The target is a nuclear transport factor 2 family protein from Nocardioides.

Target sequence: MGQQAEIERRVARLYAEYARAVDDGDLVALRAMVADDVVITRGGETFPGVEEFMAVYQGVVDAGVPCQHAVTGLLVDATPGGGLRVRAYFRALFFDATGTRLVVGRYDDDLVEVDGHLRFAHKRNLVERVVALPASSI

Starting nanobody, numbered sequentially rather than by an antibody scheme: EVQLVESGGGLVQPGGSLRLSCTASGMLFYIEAMGWYRQAPGNQRELAATIDRDDSTNYADSVKGRFTISRDKNTVYLQMNSLKPEDTAVYYCHLEFYDEIGTLKDYWGQGTQVTVSS

Predicted starting complex, target first:
């Protein structure tokens, strides 16, 4: 009970730091959040390795579109072998010059602990819907 | 990268049937729509049929009642019945999708020939 609450607090902090790092383009912070053998699943495909993981977020930075990610509804479950499975919702606003887009989806991630720090072992990003807002809307 | 693989074209007699398929693969974050456009020699590429993520369909008047579009995940199918010589064209798969940051993009297949001739 206290152990589960502590784990959930540490997970919540990781996802807050992740969202801020993505929004700020802080690739150094993002790299520090991943295990050496990290895997990322996105766009229906799975890519092993830190280089493939970091290329995703380099692409976000290179696009140069201001954004804000919100992560909610975190559920944390222990896995066999001592890791964690985390399920969450995300919403990301992208403030493009031609209009704002809202990307809605889920994370379904595996975490491991490395030297006292939680790190992504497998990040699974599922985009479920994109809502395009006209430039005259908020 | 995004790829489209088309199949199902060929030569058929008038009144015959063909079934086209197109499978999208690659970094497909949110497919908005898939469909088929066709181009006969000397003509502009024109809509034949589209289907969106909510399974809403749209057909050109010239194919209504004869063509049926359907979707299974990242694969779109065009069932073409009661084919006529005027259906002879190259049929191009078309994909609209949003990338991970919400930018709308589109891709075209390489095209598959459909020939309706006796």
């Amino acid at each position: 009970m206290g152990q589960q609450a502590e784990i959930e607090r540490r997970v919540a902090r990781l996802y807050a730091e992740y969202a801020r790092a993505v929004d700020d383009g802080d690739l150094v912070a993002l790299r520090a959040m991943v295990a050496d053998d990290v895997v990322i699943t996105r766009g229906g495909e799975t890519f092993p390795g830190v280089e493939e993981f970091m290329a995703v977020y380099q692409g976000v930075v290179d696009a140069g579109v201001p954004c804000q990610h919100a992560v909610t509804g975190l559920l944390v479950d222990a896995t066999p072998g001592g890791g964690l499975r985390v399920r969450a919702y995300f919403r990301a606003l992208f403030f493009d010059a031609t209009g704002t887009r809202l990307v809605v989806g889920r994370y379904d991630d595996d975490l491991v602990e490395v030297d006292g720090h939680l790190r992504f072992a497998h990040k699974r990003n599922l985009v479920e819907r994109v809502v395009a807002l006209p430039a005259s809307s908020i | 990268e995004v790829q489209l693989v088309e199949s199902g074209g060929g030569l058929v007699q008038p009144g015959g049937s063909l079934r086209l398929s197109c499978t999208a693969s690659g970094m497909l974050f949110y497919i908005e729509a898939m469909g088929w456009y066709r181009q006969a020699p000397g003509n502009q590429r024109e809509l034949a049929a589209t289907i969106d993520r909510d399974d809403s369909t749209n057909y050109a008047d010239s194919v209504k009642g004869r063509f049926t579009i359907s979707r299974d995940k990242n694969t779109v199918y065009l069932q073409m019945n009661s084919l006529k010589p005027e259906d002879t064209a190259v049929y191009y798969c078309h994909l609209e999708f949003y990338d991970e940051i919400g930018t709308l993009k589109d891709y075209w297949g390489q095209g598959t020939q459909v020939t309706v001739s006796s």

All structures and binding effects here are computed predictions, not experimental measurements.

We begin with Y30F and G102R. In the binder's CDR1, Tyr30 lies along target Val127, Glu128, Arg129 and Val130, while in CDR3 the backbone of Gly102 hydrogen-bonds to target Arg101. Predicted affinity decreases sharply, and the mutant cannot be placed reliably. An arginine beside target Arg101 may be repelled, though the lost tyrosine hydroxyl could also matter.

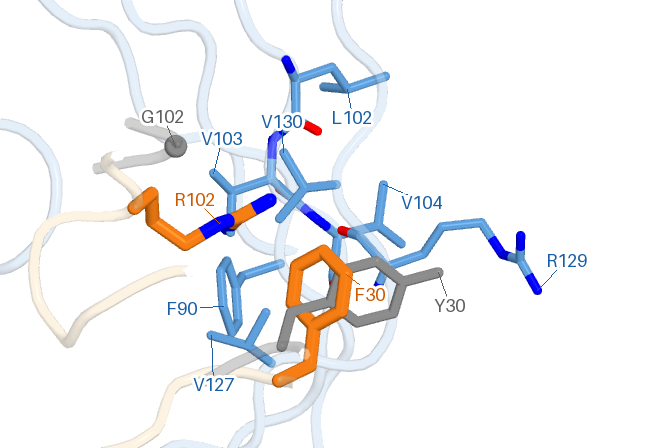
Y30F and G102R overlaid on the starting pose near target Val103, Val127 and Val130, with old side chains gray, new ones orange and target residues blue. Each close-up shows one of several predicted models, with close polar atoms joined by dashes; the description keeps to bonds found in a majority of the models.

Now pair Y30F with G26T, at a CDR1 glycine that grazes target Gly43 and Glu45. The modelled interaction gets weaker than the start's, again without a dependable pose. The shared Y30F comes under suspicion, and the milder loss suggests that Thr26 costs less than Arg102.

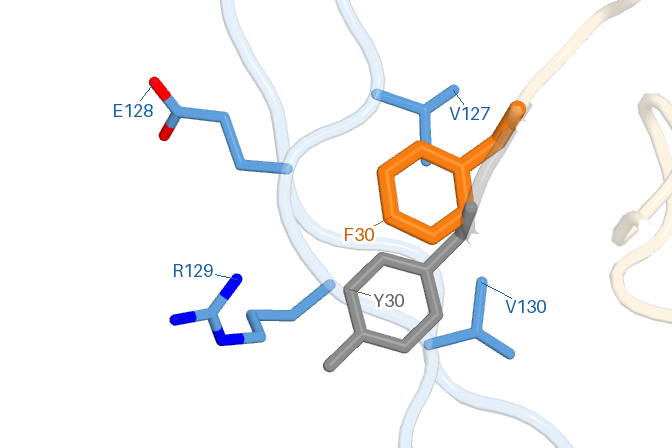
Y30F beside target Val127, Glu128, Arg129 and Val130.

Still from the start, take L28Y, E100I and I101V. Binder Leu28 brushes target Gly43; in CDR3, Glu100 forms a salt bridge with target Arg42 and Ile101 rests on target Phe94. Predicted affinity increases, making this the running best. Tyr28 only skims target Arg42, but Ile100 settles on target Gly59 and Val60, and Val101 nestles among target Val60, Ala63, Val65 and Phe94. Binder Met27 also gains target Val56, while Tyr30 loses target Glu128. Covering this nonpolar patch plausibly outweighs the lost salt bridge.

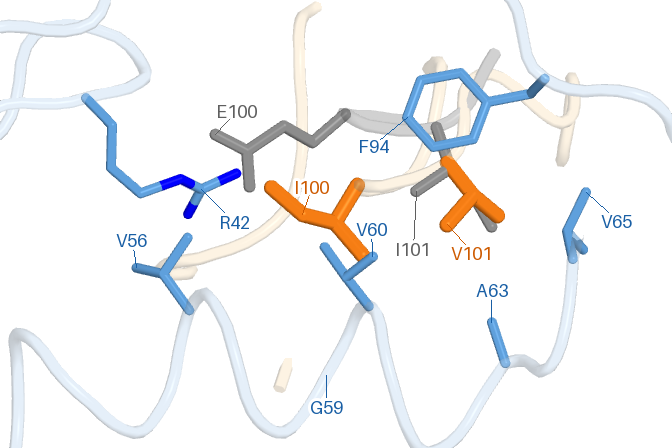
E100I and I101V with target Arg42, Gly59, Val60, Ala63, Val65 and Phe94.

On that background, Y28E and V101M change the tyrosine near target Arg42 and the valine in the nonpolar patch. The modelled interaction gets much weaker, and no trustworthy pose emerges. Methionine is hydrophobic too, but may be too long for the space valine fills.

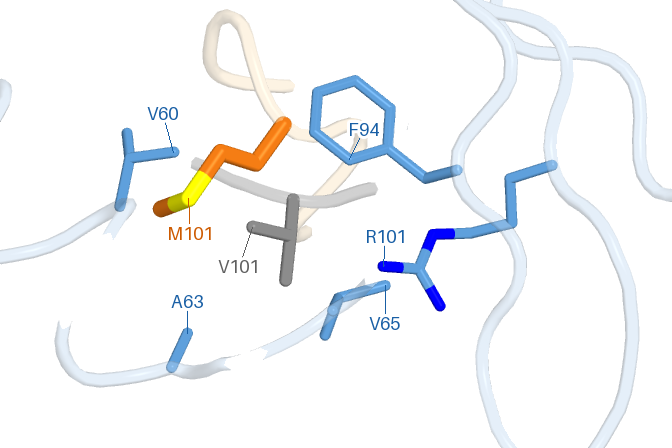
V101M among target Val60, Ala63, Val65 and Phe94.

Y98P and G102H both fall in CDR3, where Tyr98 leans on target Val130 and the Gly102 backbone bonds to target Arg101. We see a large decrease in predicted affinity, with the binder's position uncertain. Proline removes an aromatic surface and could distort the loop, while histidine may crowd it.

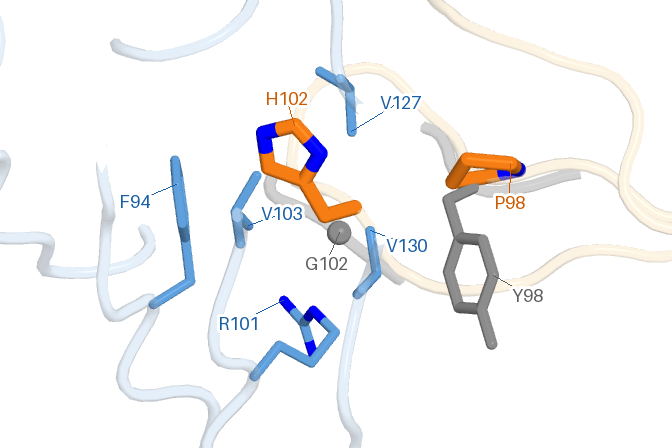
Y98P and G102H near target Phe94, Arg101 and Val130.

Consider D54G, I100F and G102R. Asp54 in CDR2 makes a salt bridge with target Arg129, Ile100 covers target Gly59 and Val60, and Gly102 bonds to target Arg101. The modelled interaction gets far weaker, leaving no pose to trust. A lost charge pair, a bulky ring against the helix and repulsion between arginines are all possible causes.

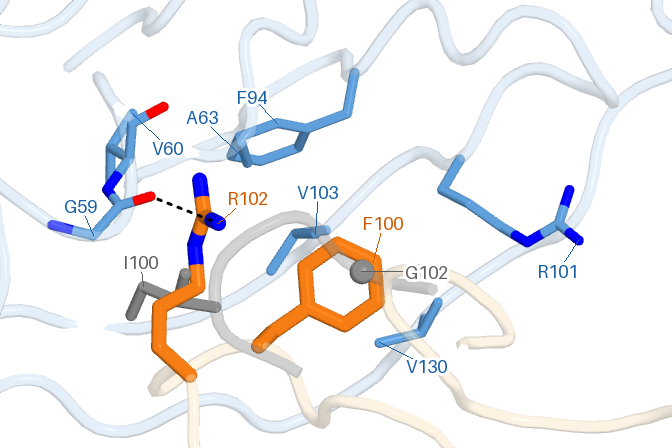
I100F and G102R with target Gly59, Val60, Phe94 and Arg101.

Y28H and V101R revisit the light touch on target Arg42 and the valine beside target Val60 and Phe94. Predicted affinity decreases steeply. The new contacts are unresolved, but burying a long, charged side chain among nonpolar ones is probably costly.

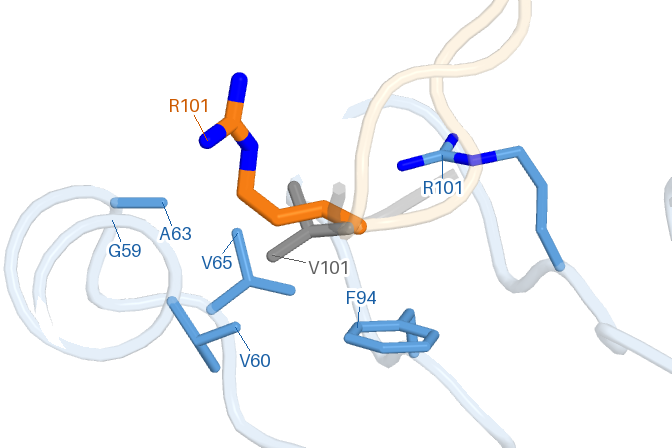
V101R with target Val60, Ala63, Val65 and Phe94.

The next mutant carries Y30D, I100S and V101Y. In the running best, Tyr30 contacts target Val127, and Ile100 and Val101 share the patch around target Val60. Here the modelled interaction gets much weaker, with no clear placement. Aspartate and serine give up hydrophobic surface, and tyrosine may overfill the valine's site.

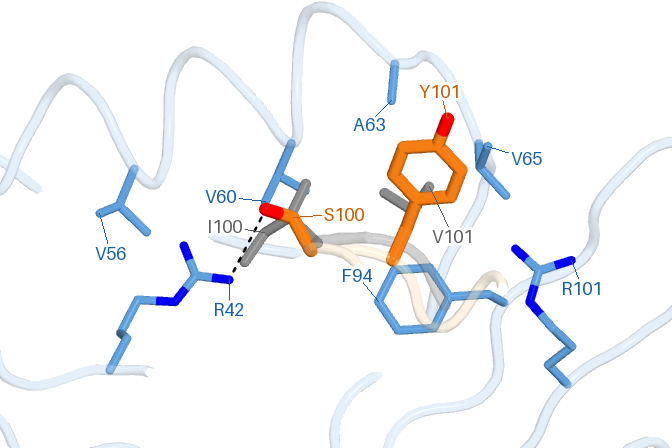
I100S and V101Y near target Val56, Val60, Val65 and Phe94.

What about V101M with Y28A, trimming the tyrosine that skims target Arg42 while lengthening the residue on target Phe94? Predicted affinity decreases, and the pose is uncertain. Methionine again looks a poor fit. The loss is smaller than with Glu28, so alanine is better tolerated there, for reasons the contacts don't reveal.

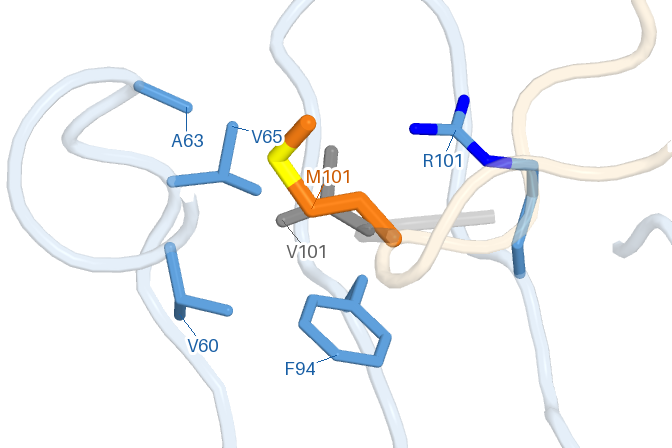
V101M beside target Val60, Ala63, Val65, Phe94 and Arg101.

Y28V and T103W alter binder residues that only brush target Arg42 and Arg101, respectively. Predicted affinity is essentially unchanged, so the running best stays. Trp103 spreads over target Asp96, Thr98 and Arg101, and binder Tyr30 gains packing and a hydrogen bond at target Glu128. However, binder Met27 leaves target Arg42 and Val56, and binder Arg53 loses its bond to the Glu128 backbone. Gains and losses appear to cancel.

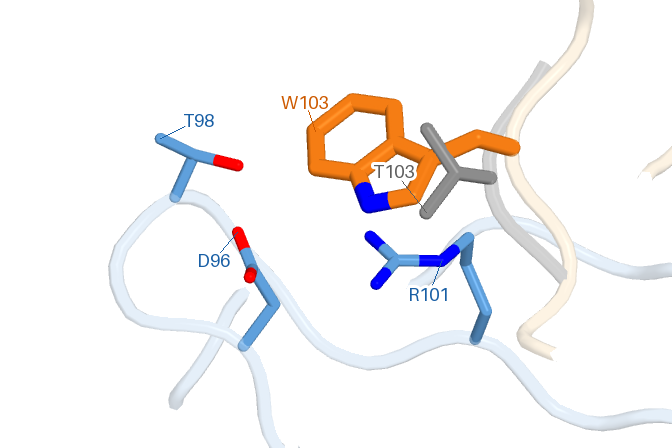
T103W with target Asp96, Thr98 and Arg101.

Next come R53I and I100T. Arg53 in CDR2 hydrogen-bonds to the backbone of target Glu128 but sits near the like charge of target Arg129; Ile100 lies on target Gly59 and Val60. The modelled interaction gets weaker, without a reliable pose. Any relief from repulsion may be outweighed by the missing hydrogen bond or by polar threonine on a nonpolar surface.

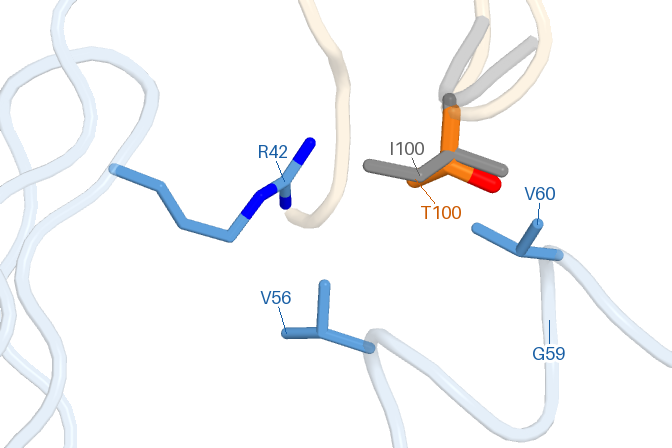
I100T near target Arg42, Val56, Gly59 and Val60.

R53K and Y98K replace that same arginine at target Glu128 and the tyrosine on target Val130. Predicted affinity decreases greatly, and the binding geometry is unclear. Lysine at 53 keeps the charge near target Arg129, while lysine at 98 trades a ring for another positive charge, which could compound the problem.

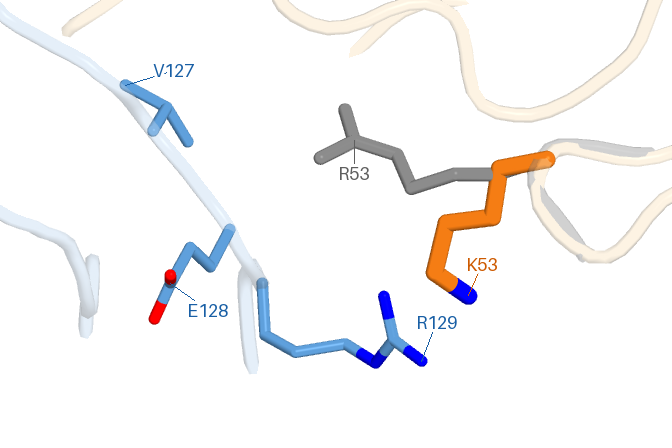
R53K overlaid on the running best's pose, with target Val127, Glu128 and Arg129.

Now try R53Y and G102A, at residues that hydrogen-bond to target Glu128 and Arg101, respectively. The modelled interaction gets stronger, and both swaps join the running best. Tyr53 lies against target Arg129 and hydrogen-bonds to it. Ala102 keeps the backbone bond and adds contact with target Phe94 and Arg101, while binder Tyr30 regains target Glu128. Removing repulsion and filling a small gap with a methyl group may both help.

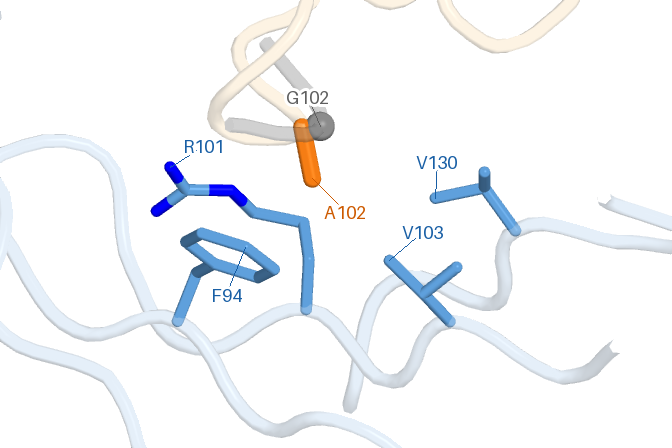
G102A with target Phe94, Arg101, Val103 and Val130.

From there, Y28W and V101F enlarge the tyrosine now grazing target Gly43 and the valine among target Val60, Ala63, Val65 and Phe94. Predicted affinity decreases sharply. Trp28 stays peripheral. Phe101 keeps a backbone bond to target Arg101 but sits on target Gly59, Val60 and Ala63, and binder Ile100 loses its hold on that helix. The ring seems to miss the valine's niche and displace its neighbour.

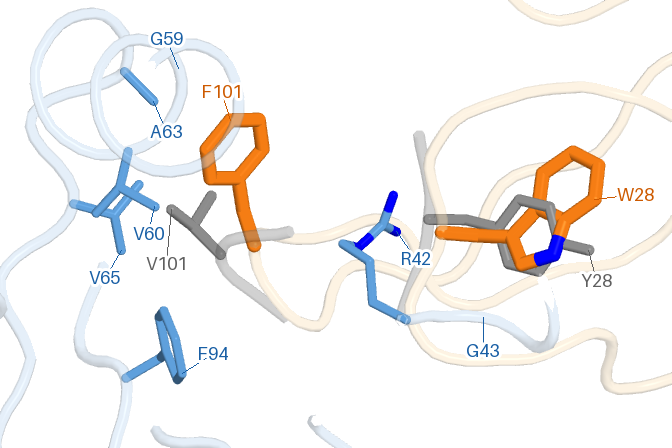
Y28W and V101F with target Arg42, Gly43, Gly59, Val60 and Phe94.

Y28I and F29L are adjacent in CDR1, where Tyr28 grazes target Gly43 and Phe29 rests on target Phe94, Val103 and Val127. The modelled interaction gets much stronger, giving a new running best. Ile28 only brushes target Arg42 and Gly43, Leu29 retains both target valines, and the backbone of binder Gly26 gains a hydrogen bond to target Glu45. Smaller side chains may let the loop seat better, though the contacts hardly explain so large a gain.

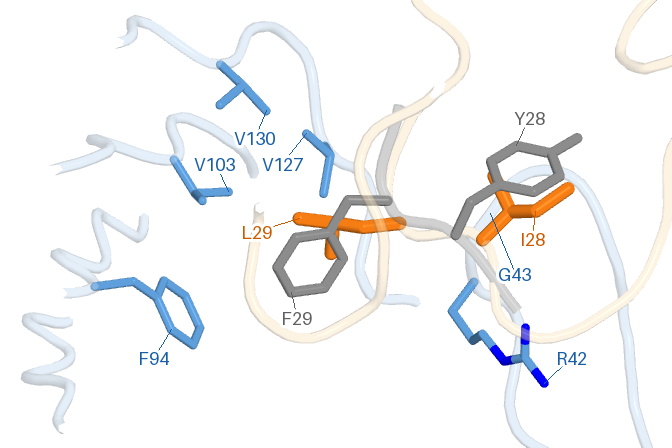
Y28I and F29L near target Arg42, Gly43, Phe94, Val103 and Val127.

To this design, add Y30L, I100F and A102S. Tyr30 spans target Val127 to Val130 and hydrogen-bonds to the Glu128 backbone, Ile100 covers target Gly59 and Val60, and Ala102 meets target Phe94 and Arg101. There is a large decrease in predicted affinity. Leu30 keeps only target Val127 and Arg129, Phe100 shifts to target Arg42 and Val56, and Ser102 leaves target Phe94 for Val130 and further bonding to Arg101. The new contacts apparently cannot repay those lost.

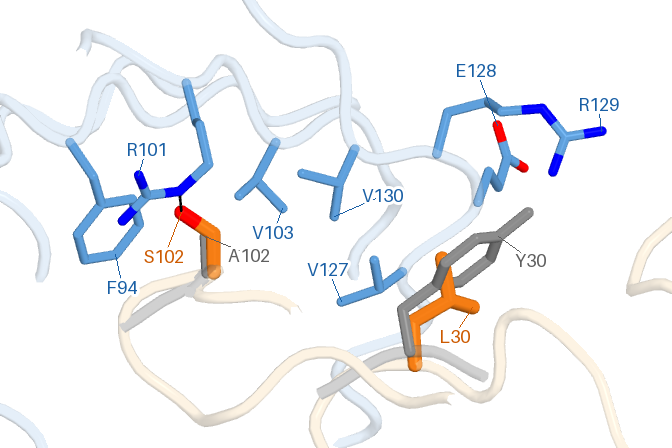
Y30L and A102S with target Phe94, Arg101 and Val127 through Val130.

I100V and A102D shorten the isoleucine on target Gly59 and Val60 and put a charge where alanine touches target Phe94. The modelled interaction gets far weaker, with no credible pose. Although target Arg101 is close, aspartate may pay too much to shed water beside the phenylalanine, and valine may cover the helix less well.

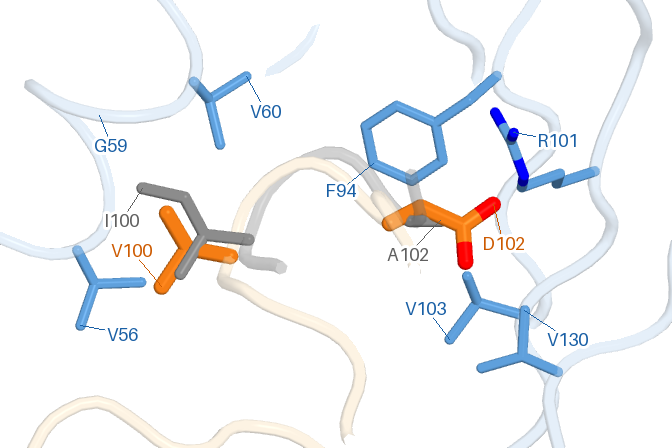
I100V and A102D near target Gly59, Val60, Phe94 and Arg101.

The best design overall therefore carries L28I, F29L, R53Y, E100I, I101V and G102A, and its modelled interaction is far stronger than the start's, with a confidently predicted interface.

Final sequence: EVQLVESGGGLVQPGGSLRLSCTASGMILYIEAMGWYRQAPGNQRELAATIDYDDSTNYADSVKGRFTISRDKNTVYLQMNSLKPEDTAVYYCHLEFYDIVATLKDYWGQGTQVTVSS

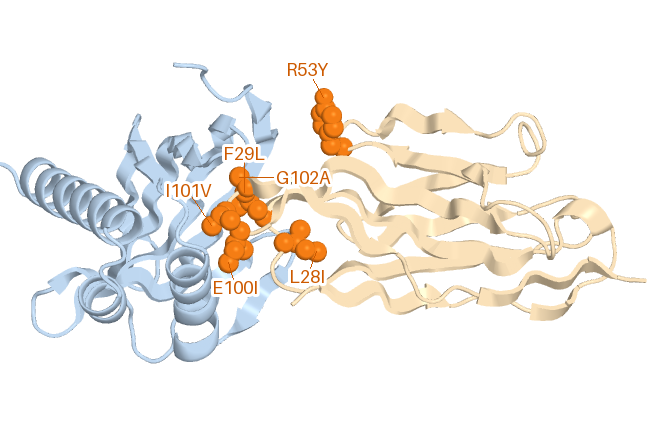
The whole final complex, with the target pale blue, the binder pale orange and side chains that differ from the start as orange spheres.

So what does this target want? The predictions favor compact hydrophobic side chains in CDR3: Ile100 on target Gly59 and Val60, Val101 among target Val60, Ala63, Val65 and Phe94, and Ala102 against that phenylalanine. Binder Thr103 and the backbone at 101 and 102 supply hydrogen bonds to target Arg101.

In CDR1, they favor aliphatic residues, with Met27 on target Ala55 and Val56, Leu29 on target Val103 and Val127, and Ile28 at the rim. Nearby, the binder's Gly26 backbone bonds to target Arg42 and Glu45, and framework Asn74 to the backbone of target Gly43. Binder tyrosines at 30, 53 and 98 cover the target strand from Val127 to Val130.

The predictions argue against long, aromatic or charged residues at binder position 101, bulky or polar ones at 102, positive charge facing target Arg129, and giving up Tyr30, Tyr98 or Ile100. Because every mutant combines swaps, these preferences remain inferences, but they suggest that a side chain's fit matters as much as its hydrophobicity.